# Nanobody interface with a Nocardioides VapC toxin

Target, a VapC family toxin from a type II toxin-antitoxin system of Nocardioides sp.: MIHVDTHVLVWLYEGKPERLGDGARDLLDSEQLTASPMAALELTWLKESGRINPEPTEILAWLTRELGLTVDATPFAAVAAEAATETFAFTRDPFDRLIAANARAAGVRLLTKDRRLRNQLDFAIWPD

Starting nanobody (VHH): EVQLVESGGGLVQAGGSLRLSCVASGISIAGGKMAWYRQPPGNERDWVATIGIGETEYADSVKGRFTVSRDNAKNTLYLQMNSLEPEDTATYYCWDDFSEIWGQGTLVTVSS

Folding the sequences together gives this model.
Amino acid sequence: MIHVDTHVLVWLYEGKPERLGDGARDLLDSEQLTASPMAALELTWLKESGRINPEPTEILAWLTRELGLTVDATPFAAVAAEAATETFAFTRDPFDRLIAANARAAGVRLLTKDRRLRNQLDFAIWPD
Amino acid sequence: EVQLVESGGGLVQAGGSLRLSCVASGISIAGGKMAWYRQPPGNERDWVATIGIGETEYADSVKGRFTVSRDNAKNTLYLQMNSLEPEDTATYYCWDDFSEIWGQGTLVTVSS
């Protein structure tokens, strides 16, 4: 099981495997894909700012059907409590903080290209 | 279509100030993660600053001298550059993280 961030969700939906590199593609092919509910909310934010055209519900439905994506069920209170710890004090971006805290609370790795997340969190990865 | 257009570059003396603008079209700059990069003559493109939701981040070489901001009404990203040094001479580029779109760049030359 692996959590994926919002960029990876959109890249998978758009069919842009060139964005992923070989290591990330191998991981996505071998792992159960899971996303934080906060990544689903971020899709709405991206739609509202004009950065994506498809509806967020369409993206998630397609990823569920075609790739077996699940949305993480860790209670939000537990995710928010994790996000409030010193582990995540390096960022005030609510999407990054809660998405990363959700992966940690679920005890799984986060697949992300985000340089600051990968530098600060040992469970945030982008394999070659 | 997403388009980013930088302006405000020019020649300035060391110790001076300059404000760069990046006008966006096709997206709202509100709520997006955007960045400034620079490419010194004959060198690679270097990260300068990022503005995200609720926070900003700066390269160590520009901390305390440069400030990134946005004006949502004008759909414009700014880079305020103070205490300029000759090492700041570069073409400056605006970048939208999610769309991965670059602007055309604006040249800044800092004379000693």

The site is rich in charged side chains, with hydrophobic patches between them. The binder's CDR1 lies along target Trp45, Ser49 and Arg51. CDR2 sets Ile53 against target Trp45, Pro94 and Phe95, and its glutamates reach the target's Thr91 to Asp93 loop, Arg115 and Arg116. CDR3 places Phe98 in a pocket lined by target His7, Val10, Leu46, Arg51 and Ile52.

All structures and outcomes here are computed predictions, and real binding may differ. Residues are numbered sequentially along each chain, with no antibody numbering scheme. Each candidate is made from the parent sequence, meaning the best design so far, and compared with it. Edits are always to the binder.

## The CDR3 pocket and the Trp45 face

Candidate 1 combines Gly31Thr, Gly32Arg and Phe98Leu, and it comes out far behind in the prediction. In the parent sequence, binder Gly31 hydrogen bonds through its backbone to target Trp45, Gly32 grazes target Arg51, and Phe98 occupies the pocket. The candidate cannot be placed reliably, so its contacts are unknown. Replacing adjacent glycines may strain CDR1, but that cannot be separated from the pocket edit.

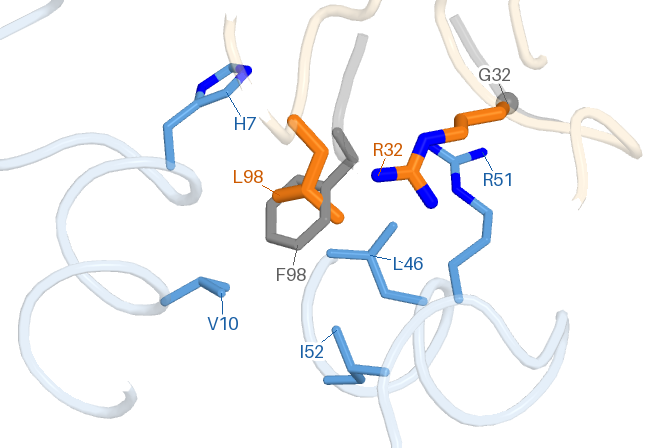
Phe98Leu and Gly32Arg, with old side chains in gray, new ones in orange, and target His7, Val10, Leu46, Arg51 and Ile52 in blue. Here and below, any dashes link polar atoms that lie close in one sampled model; the text follows the consensus of the predictions, so the two can differ.

For candidate 2, with Ser28Ala, Gly31Leu and Phe98Thr, the predicted effect is strongly negative. Binder Ser28 normally rests on target Ser49 and makes backbone hydrogen bonds to it and to Arg51. No dependable complex emerges after the edits. Threonine would cover much less of the pocket than phenylalanine, and leucine at 31 might crowd target Trp45.

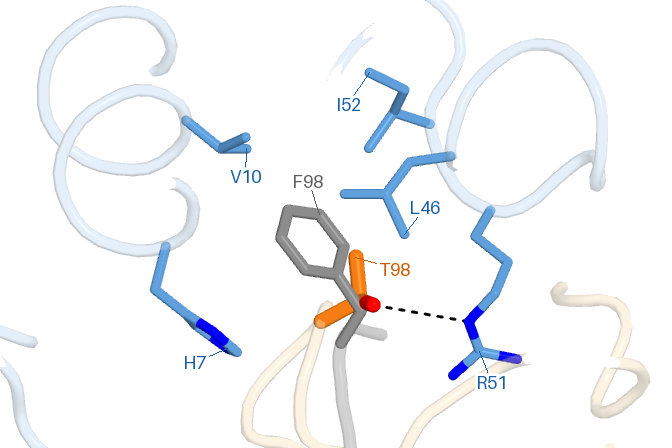
Phe98Thr beside target His7, Val10, Leu46, Arg51 and Ile52.

Candidate 3 carries Ala30Tyr, Ile53Phe and Ser99Glu and falls far behind in the prediction. Of the residues replaced, only Ile53 has steady contacts, with target Trp45, Pro94 and Phe95. A phenyl ring may fit poorly there, although with the binding mode unresolved the other edits remain possible causes.

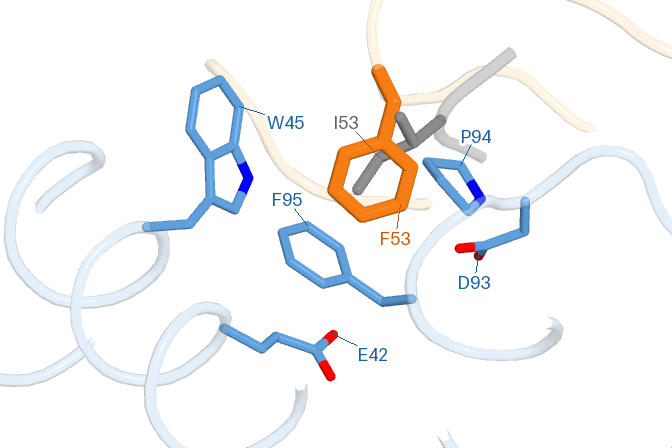
Ile53Phe with target Glu42, Trp45, Asp93, Pro94 and Phe95.

Gly31Leu, Met34Asn and Phe98Gln make up candidate 4, whose predicted effect is large and negative. The nanobody finds no well-defined position on the target. Binder Met34 only brushes target Arg51, but this position usually packs into the nanobody core, where asparagine could be disruptive. The glycine that bonds to target Trp45 and the ring in the pocket are lost as well.

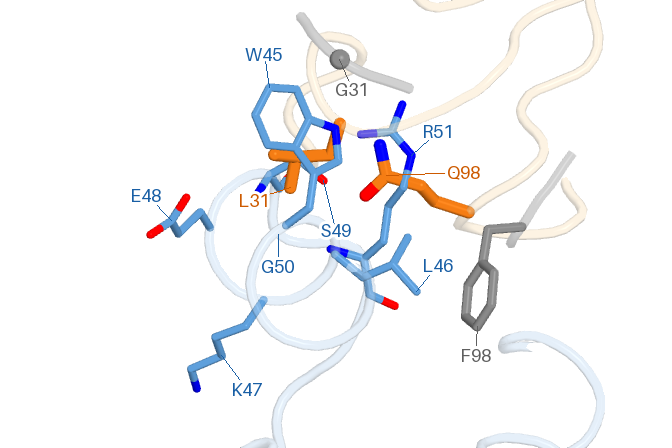
Phe98Gln and Gly31Leu, laid onto the parent's pose, beside target Trp45 through Arg51.

Candidate 5, with Ser28Tyr, Glu57Trp and Phe98Gln, comes out behind in the prediction. Binder Tyr28 keeps the backbone bond to target Arg51 but trades Ser49 for Gly50. Trp57 lies against target Arg116 without the glutamate's salt bridges to Arg115 and Arg116.

In CDR3, Gln98 still touches target His7 and Val10, and it hydrogen bonds to His7 and, by its backbone, to Trp11. Binder Asp97 also settles against His7. Position 98 no longer reaches target Leu46, Arg51 or Ile52, however, and the new polar contacts may not make up for that packing.

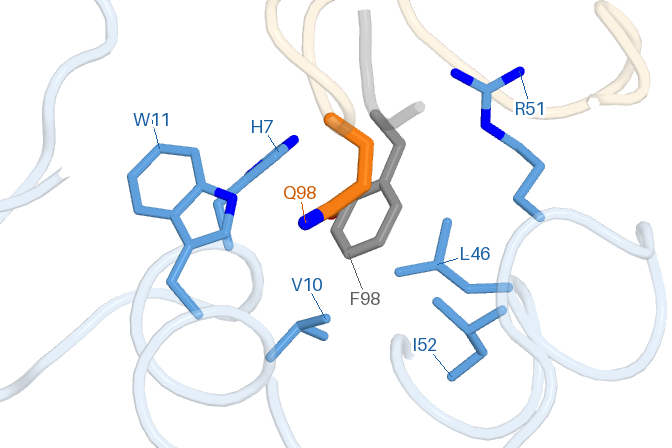
Phe98Gln among target His7, Val10, Trp11, Leu46, Arg51 and Ile52.

## CDR1 and the nearby charge pairs

Ser28Arg, Ile29Asn and Asp96Asn put candidate 6 far behind in the prediction. All three positions meet target Arg51 in the parent sequence: Ser28 by a backbone bond, Ile29 only lightly, and binder Asp96 by a salt bridge. The new arrangement is uncertain, but removing an acid while adding a positive charge plausibly makes this surface a poor partner for an arginine.

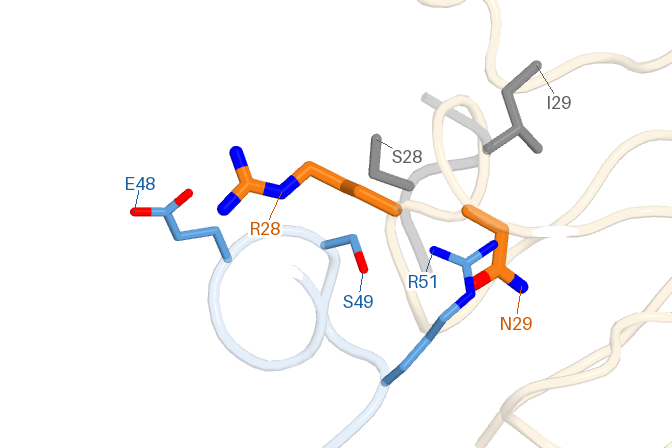
Ser28Arg and Ile29Asn, laid onto the parent's pose, near target Glu48, Ser49 and Arg51.

Candidate 7 introduces Ile29Glu, Lys33Asp and Ile53Val, with a strongly negative predicted effect. Binder Lys33 forms salt bridges with target Asp96 and Asp114, so an aspartate would be expected to turn attraction into repulsion. Valine at 53 also offers less surface to target Trp45 and Phe95. There is no trustworthy complex in which to check either idea.

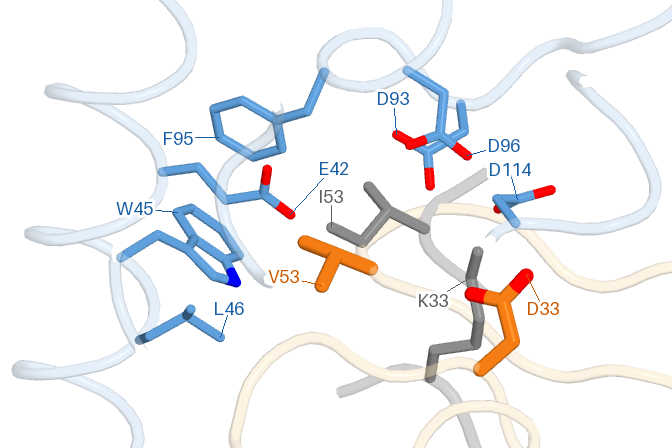
Ile53Val and Lys33Asp with target residues including Trp45, Phe95, Asp96 and Asp114.

The prediction places candidate 8, with Ser28Gly, Met34Val and Ile53Ala, far behind. Its docking is unresolved. Alanine probably gives up much of the contact that Ile53 makes with target Trp45, Pro94 and Phe95, while the other edits may loosen CDR1 beside target Ser49 and Arg51.

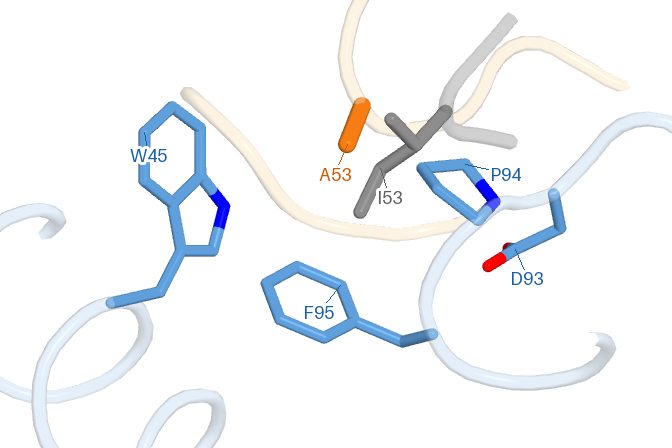
Ile53Ala facing target Trp45, Asp93, Pro94 and Phe95.

## The Thr91 to Asp93 loop and the pocket rim

Candidate 9 makes the edits Ile27Leu, Glu55Asp and Asp97Glu and comes out about level in the prediction. Binder Leu27 rests on target Arg51 as isoleucine does. Asp55 keeps the bonds to target Thr91, Arg92 and Arg116 while drawing away from the like charge of Asp93. Glu97 touches target His7 but loses the hydrogen bond to it and approaches the acidic Asp114. Relief in one place may offset repulsion in another, and the edits are not kept.

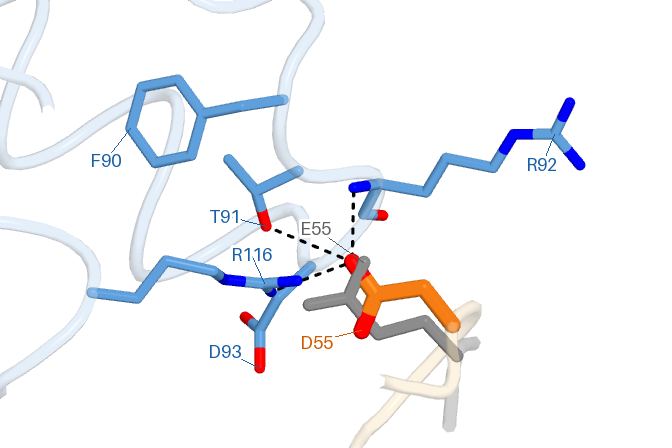
Glu55Asp beside target Phe90 to Asp93 and Arg116.

With Gly26Ser, Ile29Val and Phe98Tyr, candidate 10 has a roughly neutral predicted effect. Binder positions 26 and 29 stay at the fringe, near target Gly50 and Arg51. Tyr98 retains most of the pocket contacts, exchanges target Ile52 for Thr6, and hydrogen bonds to the backbone of Thr6 and His7. Those bonds may only repay the cost of burying a hydroxyl. The starting design is still the parent sequence.

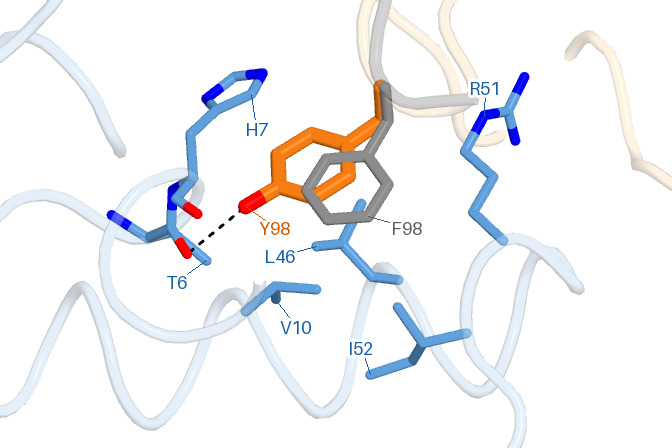
Phe98Tyr with target Thr6, His7, Val10, Leu46, Arg51 and Ile52.

Candidate 11 combines Ser28His, Glu57Leu and Phe98Leu and comes out ahead in the prediction. Binder His28 shifts from target Ser49 to Gly50, keeping its backbone bond to Arg51. Leu57 stays against target Arg116 without the former salt bridges. Leu98 gives up target Leu46 and Ile52, keeps His7, Val10 and Arg51, and bonds through its backbone to Trp11 and Arg19.

The rest of CDR3 engages too: the Ser99 backbone bonds to target Arg19, and Glu100 meets target Trp11 and pairs with Lys113. Positions 28 and 57 behave much as in candidate 5, which suggests that the gain comes from how CDR3 sits, although no edit is isolated. Leu98 also appears in candidate 1, making the glycine edits the likelier problem there. Candidate 11 becomes the parent sequence.

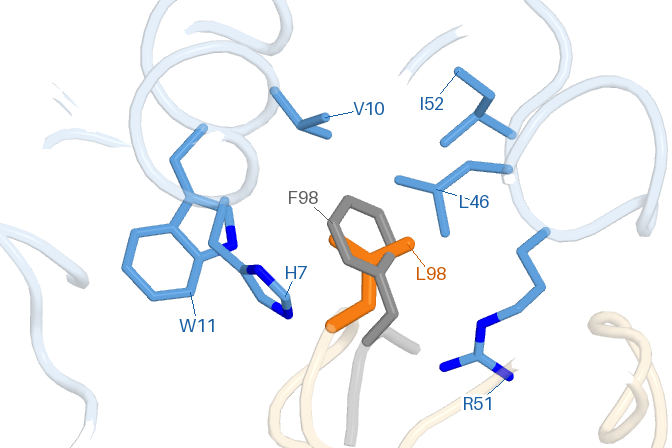
Phe98Leu among target His7, Val10, Trp11, Leu46, Arg51 and Ile52.

For candidate 12, with Ile53His, Leu57Asp and Ser99Glu, the predicted effect is positive. Binder His53 keeps contact with target Trp45 and Phe95 and adds hydrogen bonds to Glu42 and Asp93, so its polar ring seems suited to an aromatic patch bordered by acids. Asp57 restores a salt bridge to target Arg116 and hydrogen bonds to Thr91 and the Arg92 backbone. Glu99 replaces a backbone bond to target Arg19 with a salt bridge.

Elsewhere, binder Trp47 now lies against target Arg116, and binder Lys33 presses on target Asp96 while nearing the like charge of Arg116. Binder Ile27 and His28 lose some packing, and Glu55 loses its bond to target Thr91. All three edits carry forward, with the credit shared.

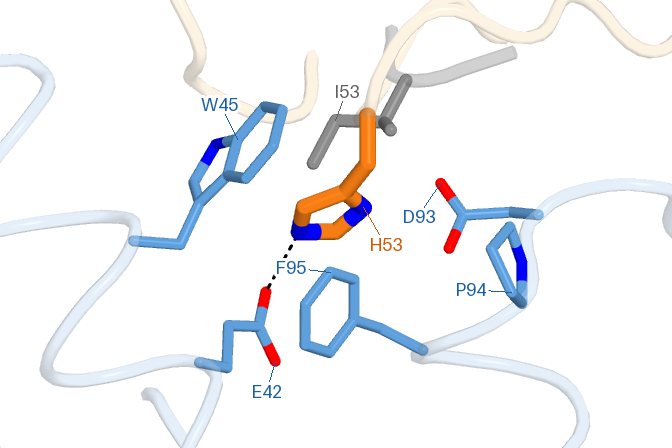
Ile53His with target Glu42, Trp45, Asp93, Pro94 and Phe95.

Ala30Gln, Glu55Ser and Glu100Asp bring candidate 13 out ahead in the prediction. Binder position 30 remains peripheral, and Asp100 preserves the contacts with target Trp11 and Lys113. The clearest change is at 55, where serine gives up a salt bridge to target Arg92 and hydrogen bonds to Asp93. A small neutral donor may suit that acidic neighbour better than glutamate does, though it is not tested alone. Binder Asp97 also comes close to the like charge of target Glu42. This candidate is the new parent sequence.

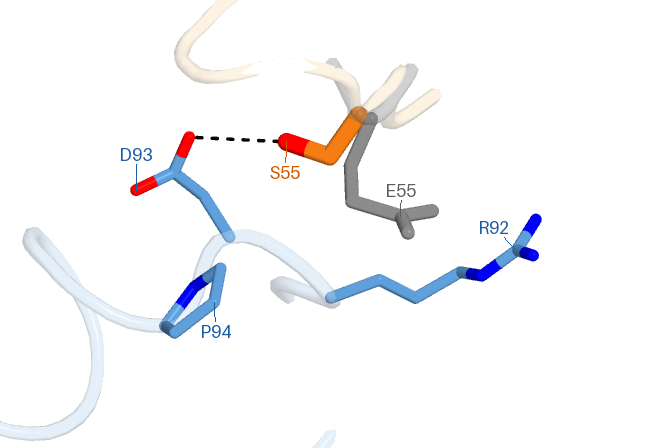
Glu55Ser beside target Arg92, Asp93 and Pro94.

## Polar contacts of CDR2 and CDR3

Candidate 14 carries His53Ile, Asp57Glu and Leu98Phe, and its predicted effect is strongly negative. Binder Ile53 still touches target Trp45 and Phe95 but loses the hydrogen bonds to Glu42 and Asp93. Glu57 keeps the salt bridge to target Arg116 without the bond to Thr91. Phe98 regains target Leu46 and Ile52 while losing Arg51 and the backbone bond to Trp11. Binder Tyr37 also loses its hydrogen bond to the target's Arg116 backbone. Together these changes suggest that extra hydrophobic contact does not replace the polar network.

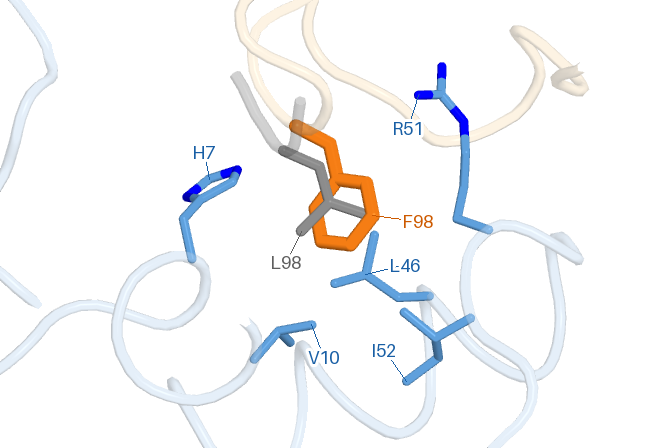
Leu98Phe among target His7, Val10, Leu46, Arg51 and Ile52.

With Gly32Leu, Asp57Leu and Leu98Tyr, candidate 15 lands far behind in the prediction. No reliable complex is obtained. Leucine cannot reproduce the side-chain bonds of Asp57 to target Thr91, Arg92 and Arg116. Yet Leu57 and Tyr98 are each tolerated in earlier candidates, so added bulk at binder position 32, beside target Arg51, is a reasonable suspect.

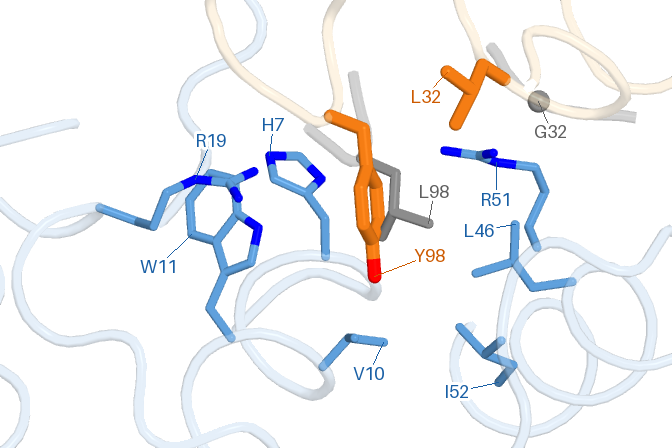
Leu98Tyr and Gly32Leu with target residues including His7, Val10, Trp11, Arg19 and Arg51.

His28Arg, Asp57Ala and Asp96Gly give candidate 16 a large negative predicted effect. Binder Arg28 maintains the backbone bond to target Arg51, but Gly96 drops the salt bridge to it. Ala57 loses the bonds to target Thr91 and Arg92 and scarcely reaches Arg116. Binder Tyr37 loses its bond to the Arg116 backbone, and Lys33 its packing against target Asp96. Removing acidic partners from separate target arginines probably accounts for much of the decline.

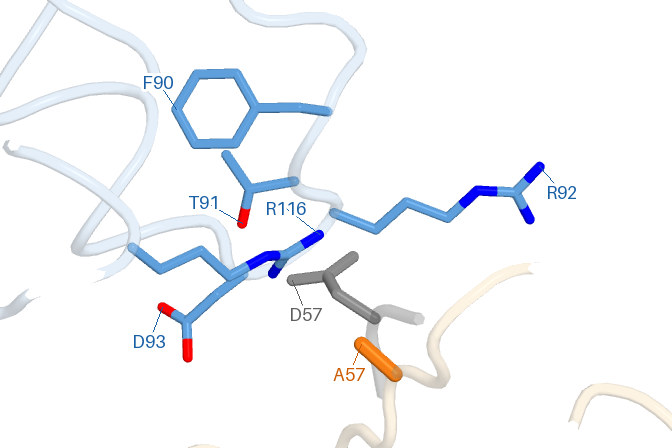
Asp57Ala beside target Phe90 to Asp93 and Arg116.

Candidate 17, with Thr56Ser, Asp96Gly and Glu99Asp, comes out behind in the prediction. Binder position 56 hardly meets the target either way. Gly96 again loses target Arg51, but Asp99 pairs with that arginine and leaves Arg19, while binder Ile27 returns to Arg51. Binder Ser55 slips from target Asp93 to Arg92, and Asp97 loses its bond to target His7. The substitute salt bridge appears to compensate only in part, and the parent sequence stands.

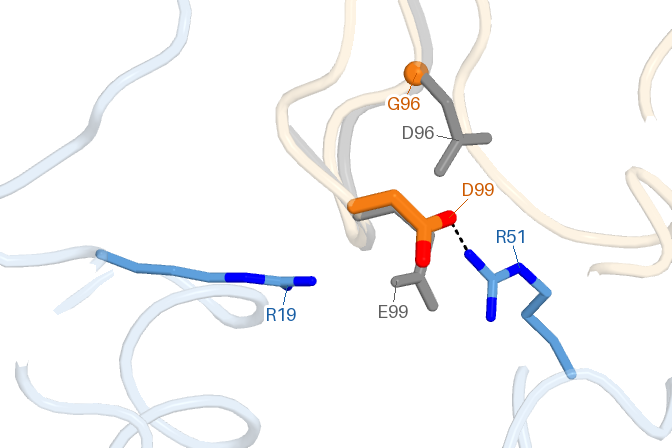
Glu99Asp and Asp96Gly with target Arg19 and Arg51.

## The whole interface

The best design is candidate 13, which comes out far ahead of the start in the prediction. It differs from the start by Ser28His, Ala30Gln, Ile53His, Glu55Ser, Glu57Asp, Phe98Leu, Ser99Glu and Glu100Asp, and its interface is modelled with confidence.

Final sequence: EVQLVESGGGLVQAGGSLRLSCVASGIHIQGGKMAWYRQPPGNERDWVATIGHGSTDYADSVKGRFTVSRDNAKNTLYLQMNSLEPEDTATYYCWDDLEDIWGQGTLVTVSS

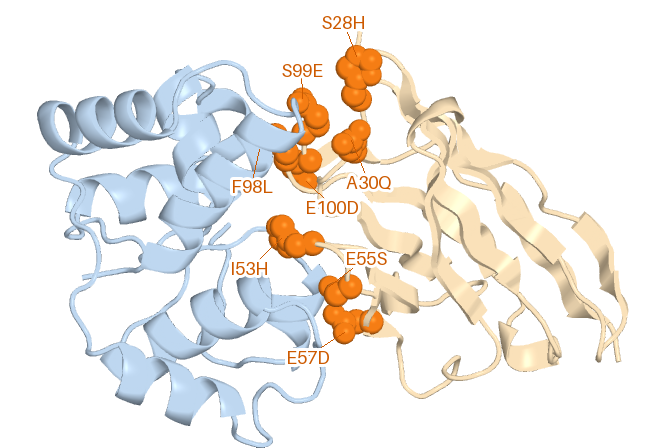
The final complex, with the target in pale blue, the binder in pale orange and side chains that differ from the start as orange spheres.

In CDR2, the predictions favor compact polar side chains: histidine at 53 to pack on target Trp45 and Phe95 while bonding to Glu42 and Asp93, serine at 55 for Asp93, and aspartate at 57 for Thr91, Arg92 and Arg116. In CDR3 they favor leucine at 98 against target His7 and Val10, with acids at 96, 99 and 100 facing target Arg51, Arg19 and Lys113 respectively. Binder Lys33 pairs with target Asp96 and Asp114, while binder Tyr37, Trp47, Thr50, Trp95 and Trp102 cover target Asp114 to Arg116.

The predictions disfavor designs that replace binder Gly31 or Gly32, reverse the charge at 33, remove the acid at 96, or put a purely hydrophobic side chain at 53. Because every candidate carries several edits, each of these preferences is an inference from combinations.